# A minibinder against the Brevibacillus head-to-tail stopper

The binder covers a patch of loops and strands on the head-to-tail stopper from Brevibacillus. Leucine, isoleucine and proline side chains give this surface nonpolar character, with arginines, a lysine and exposed backbone alongside. Every structure and outcome described here comes from computational prediction rather than measurement.

Target sequence: MPLVPMNNKITVYPALLDDEGNPKTDEWDRPVYGGPFSLRCRIQEKTKLVRAQTNQGGVHGVTSQEVVSSAQVLCDRLAPIGDQDRIEFTDELGRVHQYSPLAIEIKRNIGGKPILTEVAL

Starting binder sequence: SNYYEIEGVSKEEVKELWEKLKDMREDILRYYKQGKIDKAFITSVLLPEVKKVLKSKEQQLKWFNNFFEELEKEVAQ

Folding the sequences together gives this model.
């Protein structure tokens, strides 16, 4: 079976999370990120409606709502991208684009093995 | 302890769950050793598959405790 071509590269700034899964923050309540790493991917311009988690600032205040995504990132198998991470893409013209994931889907085969990670931007 | 033994679920079903997730576990171990993911990430990724087999919260917690115990043993190697 042919694999999805992975001709692009992104930089992932992993969110540092506490034991409850909330972003760790600095003195100014801004998220703290770990060391960045690169991932091979395919970036597609594709408009779709996705369900995204909203930050309400509380332990029980998380809600979801539908938002419009204009781009998707496809990564091979299980990609180490969390929904609180920052994503940076440098296009072929050298322009840097910064994103926060709106949604992450892991596509699996019948046996449950991840075959693709889909990130809506 | 015996990580196939979960109250209320057959050992065969639990064994099948572990087999189903073994390839994902390999990716998880690699990323976890590299510091790219944490336990919260791992729980969020595995829970949908775990819930298909383990219906109660107690069963799910027992399975995840077993999973993380084995994960940490392999990290220590």
């Amino acid at each position: 079976m042919p694999l999805v071509p992975m001709n692009n590269k992104i930089t992932v700034y992993p969110a540092l999370l506490d034991d409850e899964g909330n972003p760790k923050t600095d003195e100014w309540d801004r998220p703290v990120y770990g060391g960045p790493f690169s991932l091979r991917c395919r970036i597609q311009e594709k408009t779709k409606l996705v369900r995204a988690q909203t930050n309400q600032g509380g332990v029980h205040g998380v809600t979801s709502q539908e938002v419009v995504s204009s781009a998707q990132v496809l990564c091979d198998r299980l990609a180490p991208i969390g929904d609180q991470d920052r994503i940076e893409f440098t296009d072929e013209l050298g322009r840097v684009h910064q994103y926060s994931p709106l949604a992450i889907e892991i596509k699996r085969n019948i046996g449950g093995k991840p075959i693709l990670t889909e990130v809506a931007l | 302890s015996n990580y196939y033994e979960i109250e209320g679920v057959s050992k065969e079903e639990v064994k099948e769950l572990w087999e189903k997730l073994k390839d994902m576990r390999e990716d998880i171990l690699r990323y976890y050793k590299q510091g790219k993911i944490d336990k919260a990430f791992i729980t969020s990724v595995l829970l949908p598959e775990v819930k298909k087999v383990l219906k109660s919260k107690e069963q799910q917690l027992k399975w995840f405790n077993n999973f993380f115990e084995e994960l940490e043993k392999e990290v220590a190697q």

The 77-residue binder meets the patch with two helices and the loop between them. Helix 1 reaches target L78 and the loop from G111 to P114, the connecting loop rests against target P80, and helix 2 extends across target I81, I106 and R108. Each mutant is made from, and compared with, the best design so far, called the working design.

## E49Q

Binder E49, in helix 2, lies against target R108 and forms a salt bridge with it. Changing it to glutamine is predicted to be neutral, and the starting design stays. Q49 gives up the ion pair and contacts target G112, which suggests that this salt bridge contributes little or is readily compensated.

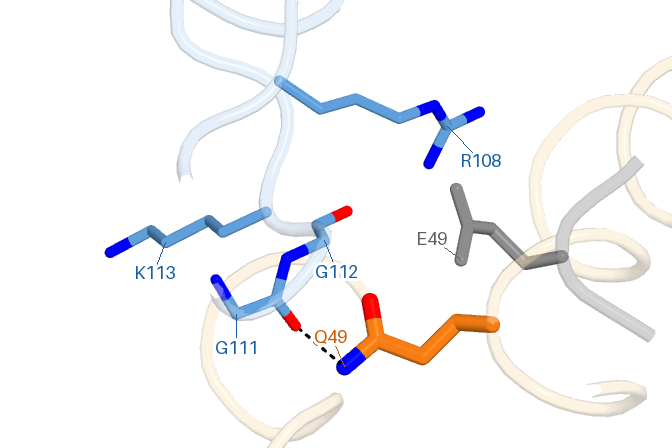
E49Q is shown near target R108, G111, G112 and K113, with the old side chain gray, the new one orange and target residues blue. The close-ups each come from a single predicted structure, whose polar contacts are dashed; some don't hold up in repeat predictions, and the text doesn't count them.

## D38N

Binder D38 sits in the connecting loop and only grazes target L17. Asparagine here gives a large predicted gain, and this mutant becomes the working design.

N38 lightly touches target A15 and L17. Elsewhere, binder E49 picks up target G112, binder R30 is no longer close to the like-charged target R77, and packing is lost between binder D23 and target K113 and between binder F41 and target G82. Removing a charge beside nonpolar residues may lower the cost of shedding water, though such light contacts hardly explain the size of the effect.

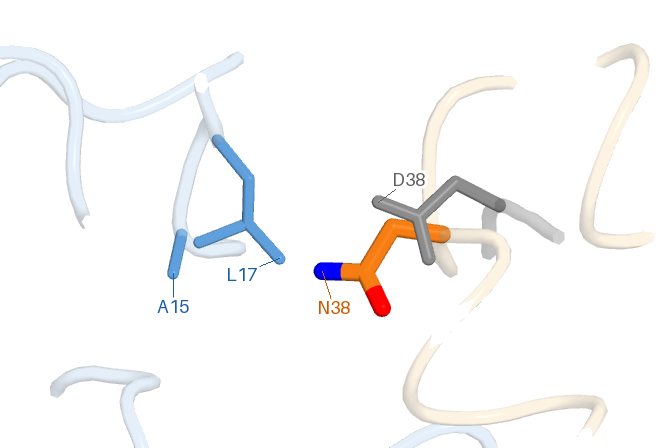
D38N is shown beside target A15 and L17.

## N38S

Serine shortens binder N38, which brushes target A15 and L17. The mutant ranks worse, so asparagine stays. S38 retains only the touch on target L17, while binder F41 shifts from target P80 to L78. Being uncharged is apparently not the whole story, and the amide's reach may matter too.

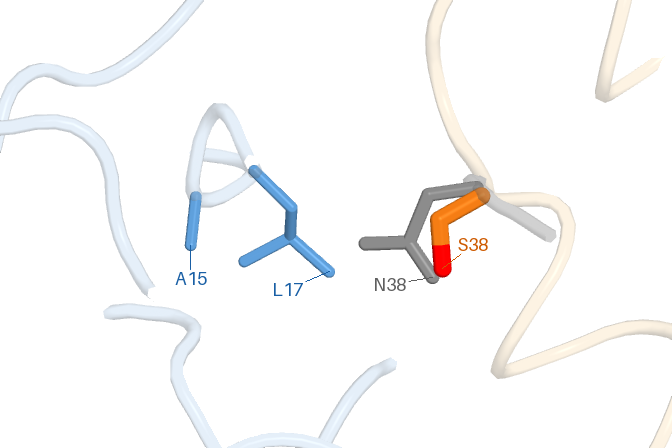
N38S is shown with target A15 and L17.

## M24N

Binder M24, in helix 1, rests against target P114. Asparagine in its place is predicted to be strongly deleterious and is not kept. The binder no longer has a reliable placement on the target. Lost nonpolar packing may contribute, but there are no dependable contacts to show it.

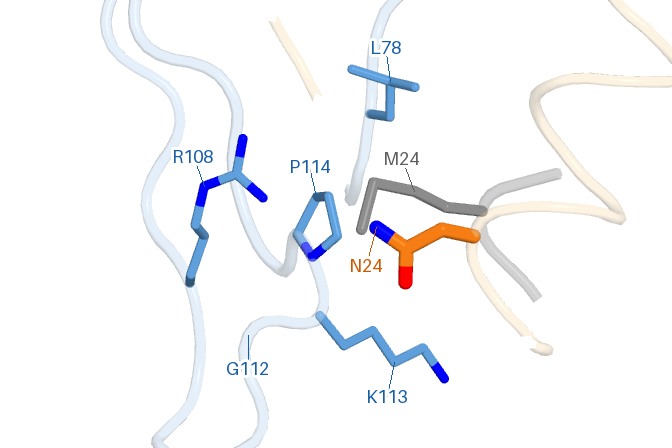
M24N is shown among target L78, R108, G112, K113 and P114.

## M24Y

Tyrosine puts an aromatic ring where binder M24 meets target P114. The result is a predicted loss, and methionine remains. Y24 nevertheless hydrogen-bonds to target R108 and the G112 backbone, and lies against target G112, K113 and P114. Accommodating the rigid ring may cost more than these contacts return.

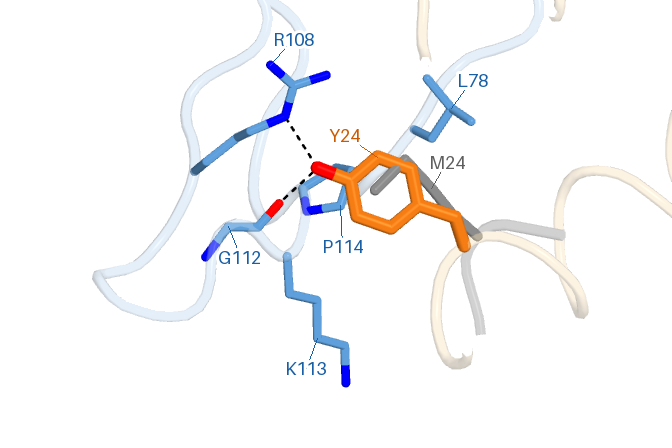
M24Y is shown with target L78, R108, G112, K113 and P114.

## E49R

In the working design, binder E49 contacts target G112, and arginine reverses its charge. This mutant ranks far worse and is set aside. Its binding mode is uncertain, but repulsion from target R108 is plausible. Together with E49Q, it suggests that the position can spare its negative charge more easily than accept a long, positive side chain.

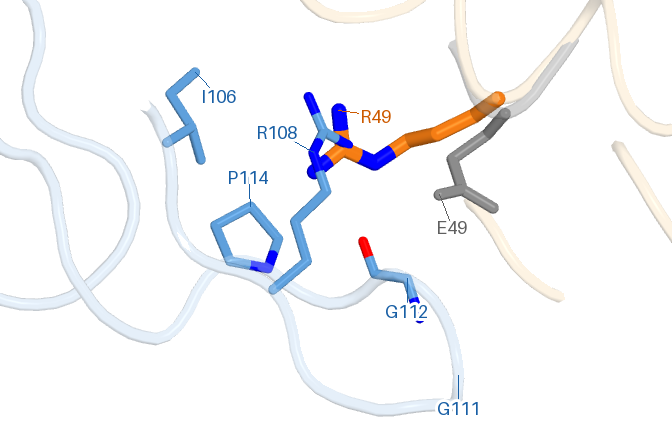
E49R is overlaid on the working design's pose, near target I106, R108, G111, G112 and P114.

## I28Y

Binder I28, in helix 1, makes only glancing contact with target L78. Enlarging it to tyrosine brings a large predicted loss, so isoleucine stays. No trustworthy complex emerges. The ring may crowd the interface or disturb the binder's own helix packing.

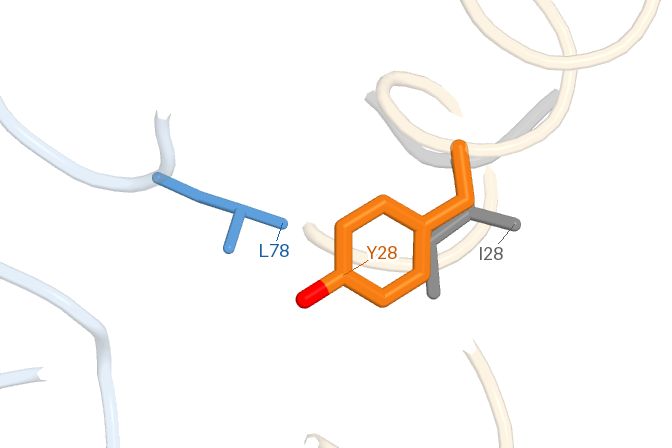
I28Y is superimposed on the working design's pose beside target L78.

## D27S

Binder D27, also in helix 1, has no consistent target contact in the working design. Serine is predicted to be strongly deleterious and is dropped. The mutant cannot be placed with confidence, and the contacts do not explain why. A role for the aspartate within the binder is one possibility.

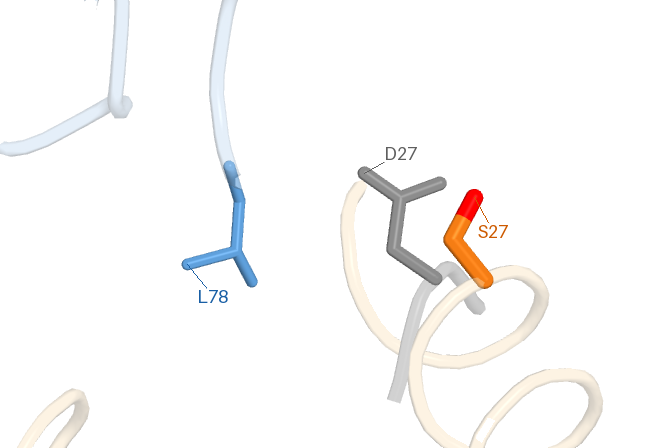
D27S is laid onto the working design's pose near target L78.

## I28T

Threonine keeps the branching of binder I28, which skims target L78, but is smaller and polar. It ranks far worse and is not adopted. T28 still skims target L78, and binder F41 gains contact with that leucine. Since tyrosine also fares badly, the position probably needs an aliphatic side chain of the proper size, perhaps to support the fold.

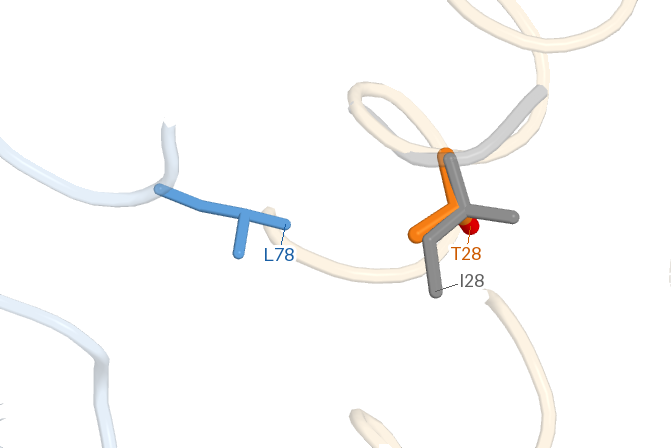
I28T is shown next to target L78.

## Y31V

From helix 1, binder Y31 hydrogen-bonds to the backbone of target L78 and lies against target L78 and P80. Valine causes a large predicted loss, leaving the working design unchanged. The mutant has no well-defined binding mode, likely because valine supplies neither the hydroxyl nor the ring's broad surface.

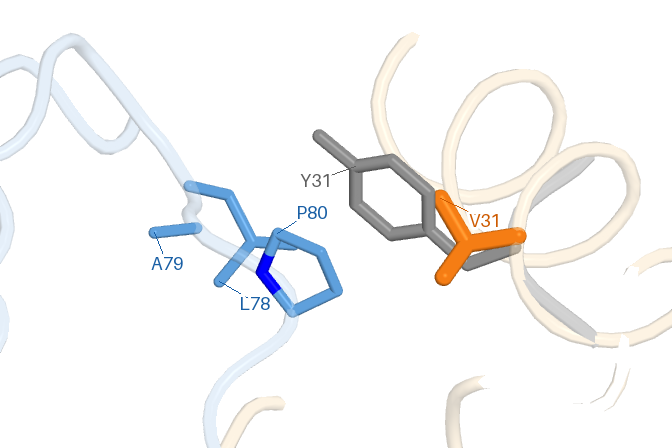
Y31V is overlaid on the working design's pose with target L78, A79 and P80.

## V45L

Binder V45, in helix 2, nestles against target L78 and I106, while its backbone hydrogen-bonds to target R108. Leucine, one carbon larger, ranks far worse and is discarded. The docking becomes uncertain even though the side chain remains hydrophobic, which points to a requirement for shape.

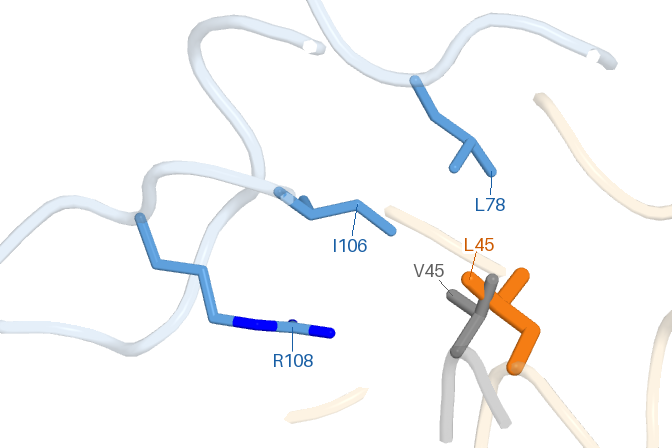
V45L is shown with target L78, I106 and R108.

## V45A

Alanine trims the methyl groups with which binder V45 meets target L78 and I106. This is predicted to be strongly deleterious, and valine stays. No reliable arrangement is found. Alanine could still offer the backbone hydrogen bond, so missing side-chain packing is the likelier cause.

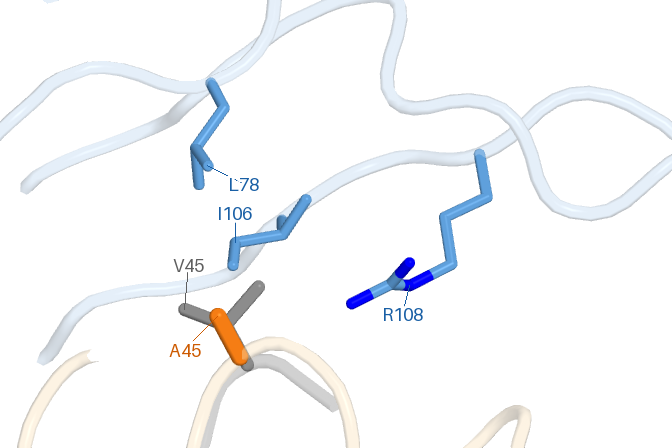
V45A is shown beside target L78, I106 and R108.

## V45Y

Tyrosine introduces a ring where binder V45 contacts target L78 and I106. The predicted loss is large, and the mutation is not kept. Again the complex is poorly defined. With both smaller and larger replacements disfavored, the site seems closely fitted to valine.

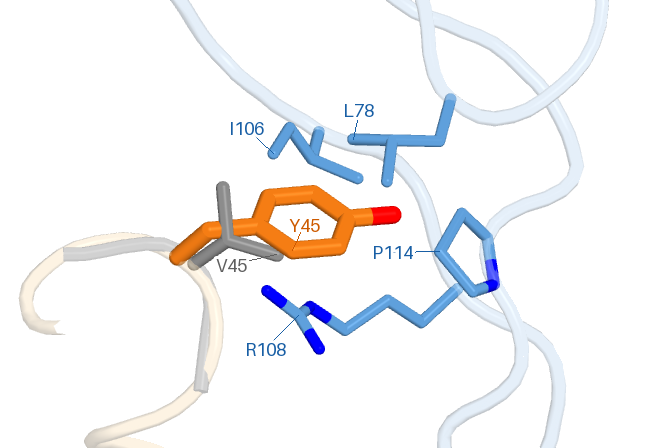
V45Y is superimposed on the working design's pose among target L78, I106, R108 and P114.

## M24Q

Glutamine offers a polar side chain of similar length to binder M24, which touches target P114. It ranks about the same, so methionine is retained. Q24 keeps the proline contact and adds hydrogen bonds to target R108 and the G112 backbone. These may only repay the cost of taking the amide out of water, something the shorter asparagine perhaps cannot do.

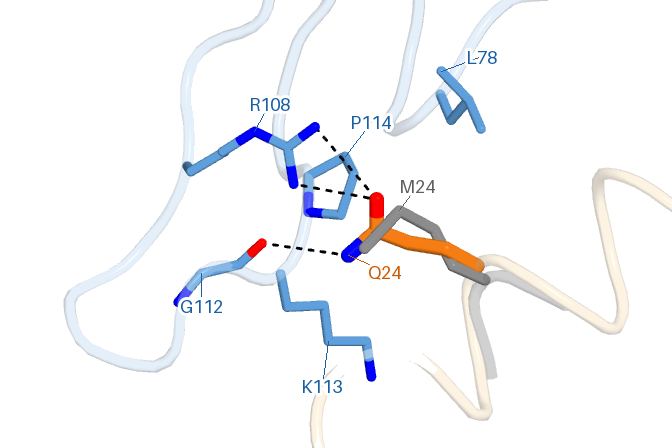
M24Q is shown near target L78, R108, G112, K113 and P114.

## I37W

Binder I37, in the connecting loop, leans on target P80. Tryptophan is predicted to be strongly deleterious and is not carried forward. The binder's position becomes unreliable, possibly because the bulky indole keeps the loop from settling against the proline.

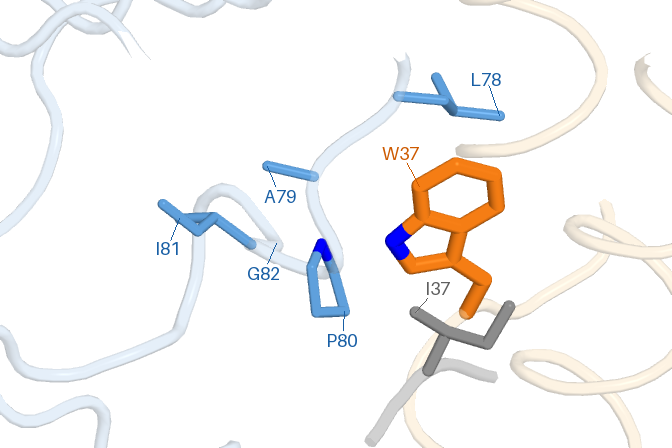
I37W is shown with target L78, A79, P80, I81 and G82.

## M24D

Aspartate places a negative charge where binder M24 contacts target P114. The mutation is predicted to be beneficial and enters the working design.

D24 keeps the proline contact and forms a salt bridge with target R108. Binder N38 gains a hydrogen bond to the target A15 backbone, binder K20 reaches target G112, and binder D23 trades its salt bridge with target K113 for packing. Binder V45 loses its backbone hydrogen bond to target R108, and binder E49 leaves target G112. Because the similarly sized asparagine ranks far worse than methionine, charge is the likely source of the gain.

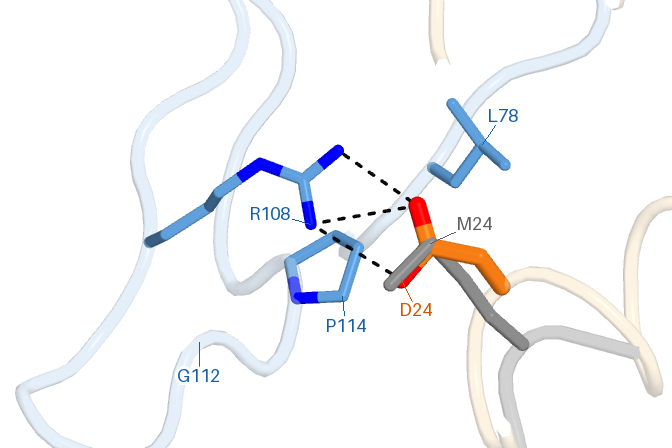
M24D is shown among target L78, R108, G112 and P114.

## D38N+M24D and what the target wants

The best design overall carries D38N+M24D. It ranks far better than the start, and its interface is predicted with confidence.

Final binder sequence: SNYYEIEGVSKEEVKELWEKLKDDREDILRYYKQGKINKAFITSVLLPEVKKVLKSKEQQLKWFNNFFEELEKEVAQ

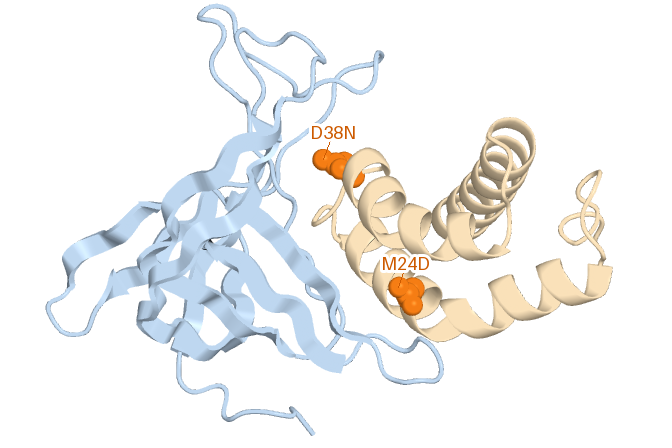
The final complex is shown with the target pale blue, the binder pale orange and the side chains of D38N+M24D as orange spheres.

The predictions favor a closely fitted nonpolar center. On the binder, that means valine at 45 against target L78 and I106, isoleucine at 28 against target L78, and isoleucine at 37 against target P80. Tyrosine at binder position 31 combines packing with a hydrogen bond to the target backbone. Binder K20, D23, K36 and F41 also line the interface, although their preferences are untested.

Around this center, the predictions favor aspartate at binder position 24 to pair with target R108, and asparagine at 38 beside the target A15 backbone. Binder E49 also pairs with that arginine, though glutamine is tolerated in the starting design. They disfavor arginine at binder position 49, large rings at 28 or 37, resizing V45, and trimming D27, I28 or Y31. Extra hydrogen bonds alone do not ensure better predicted binding, as M24Y and M24Q show.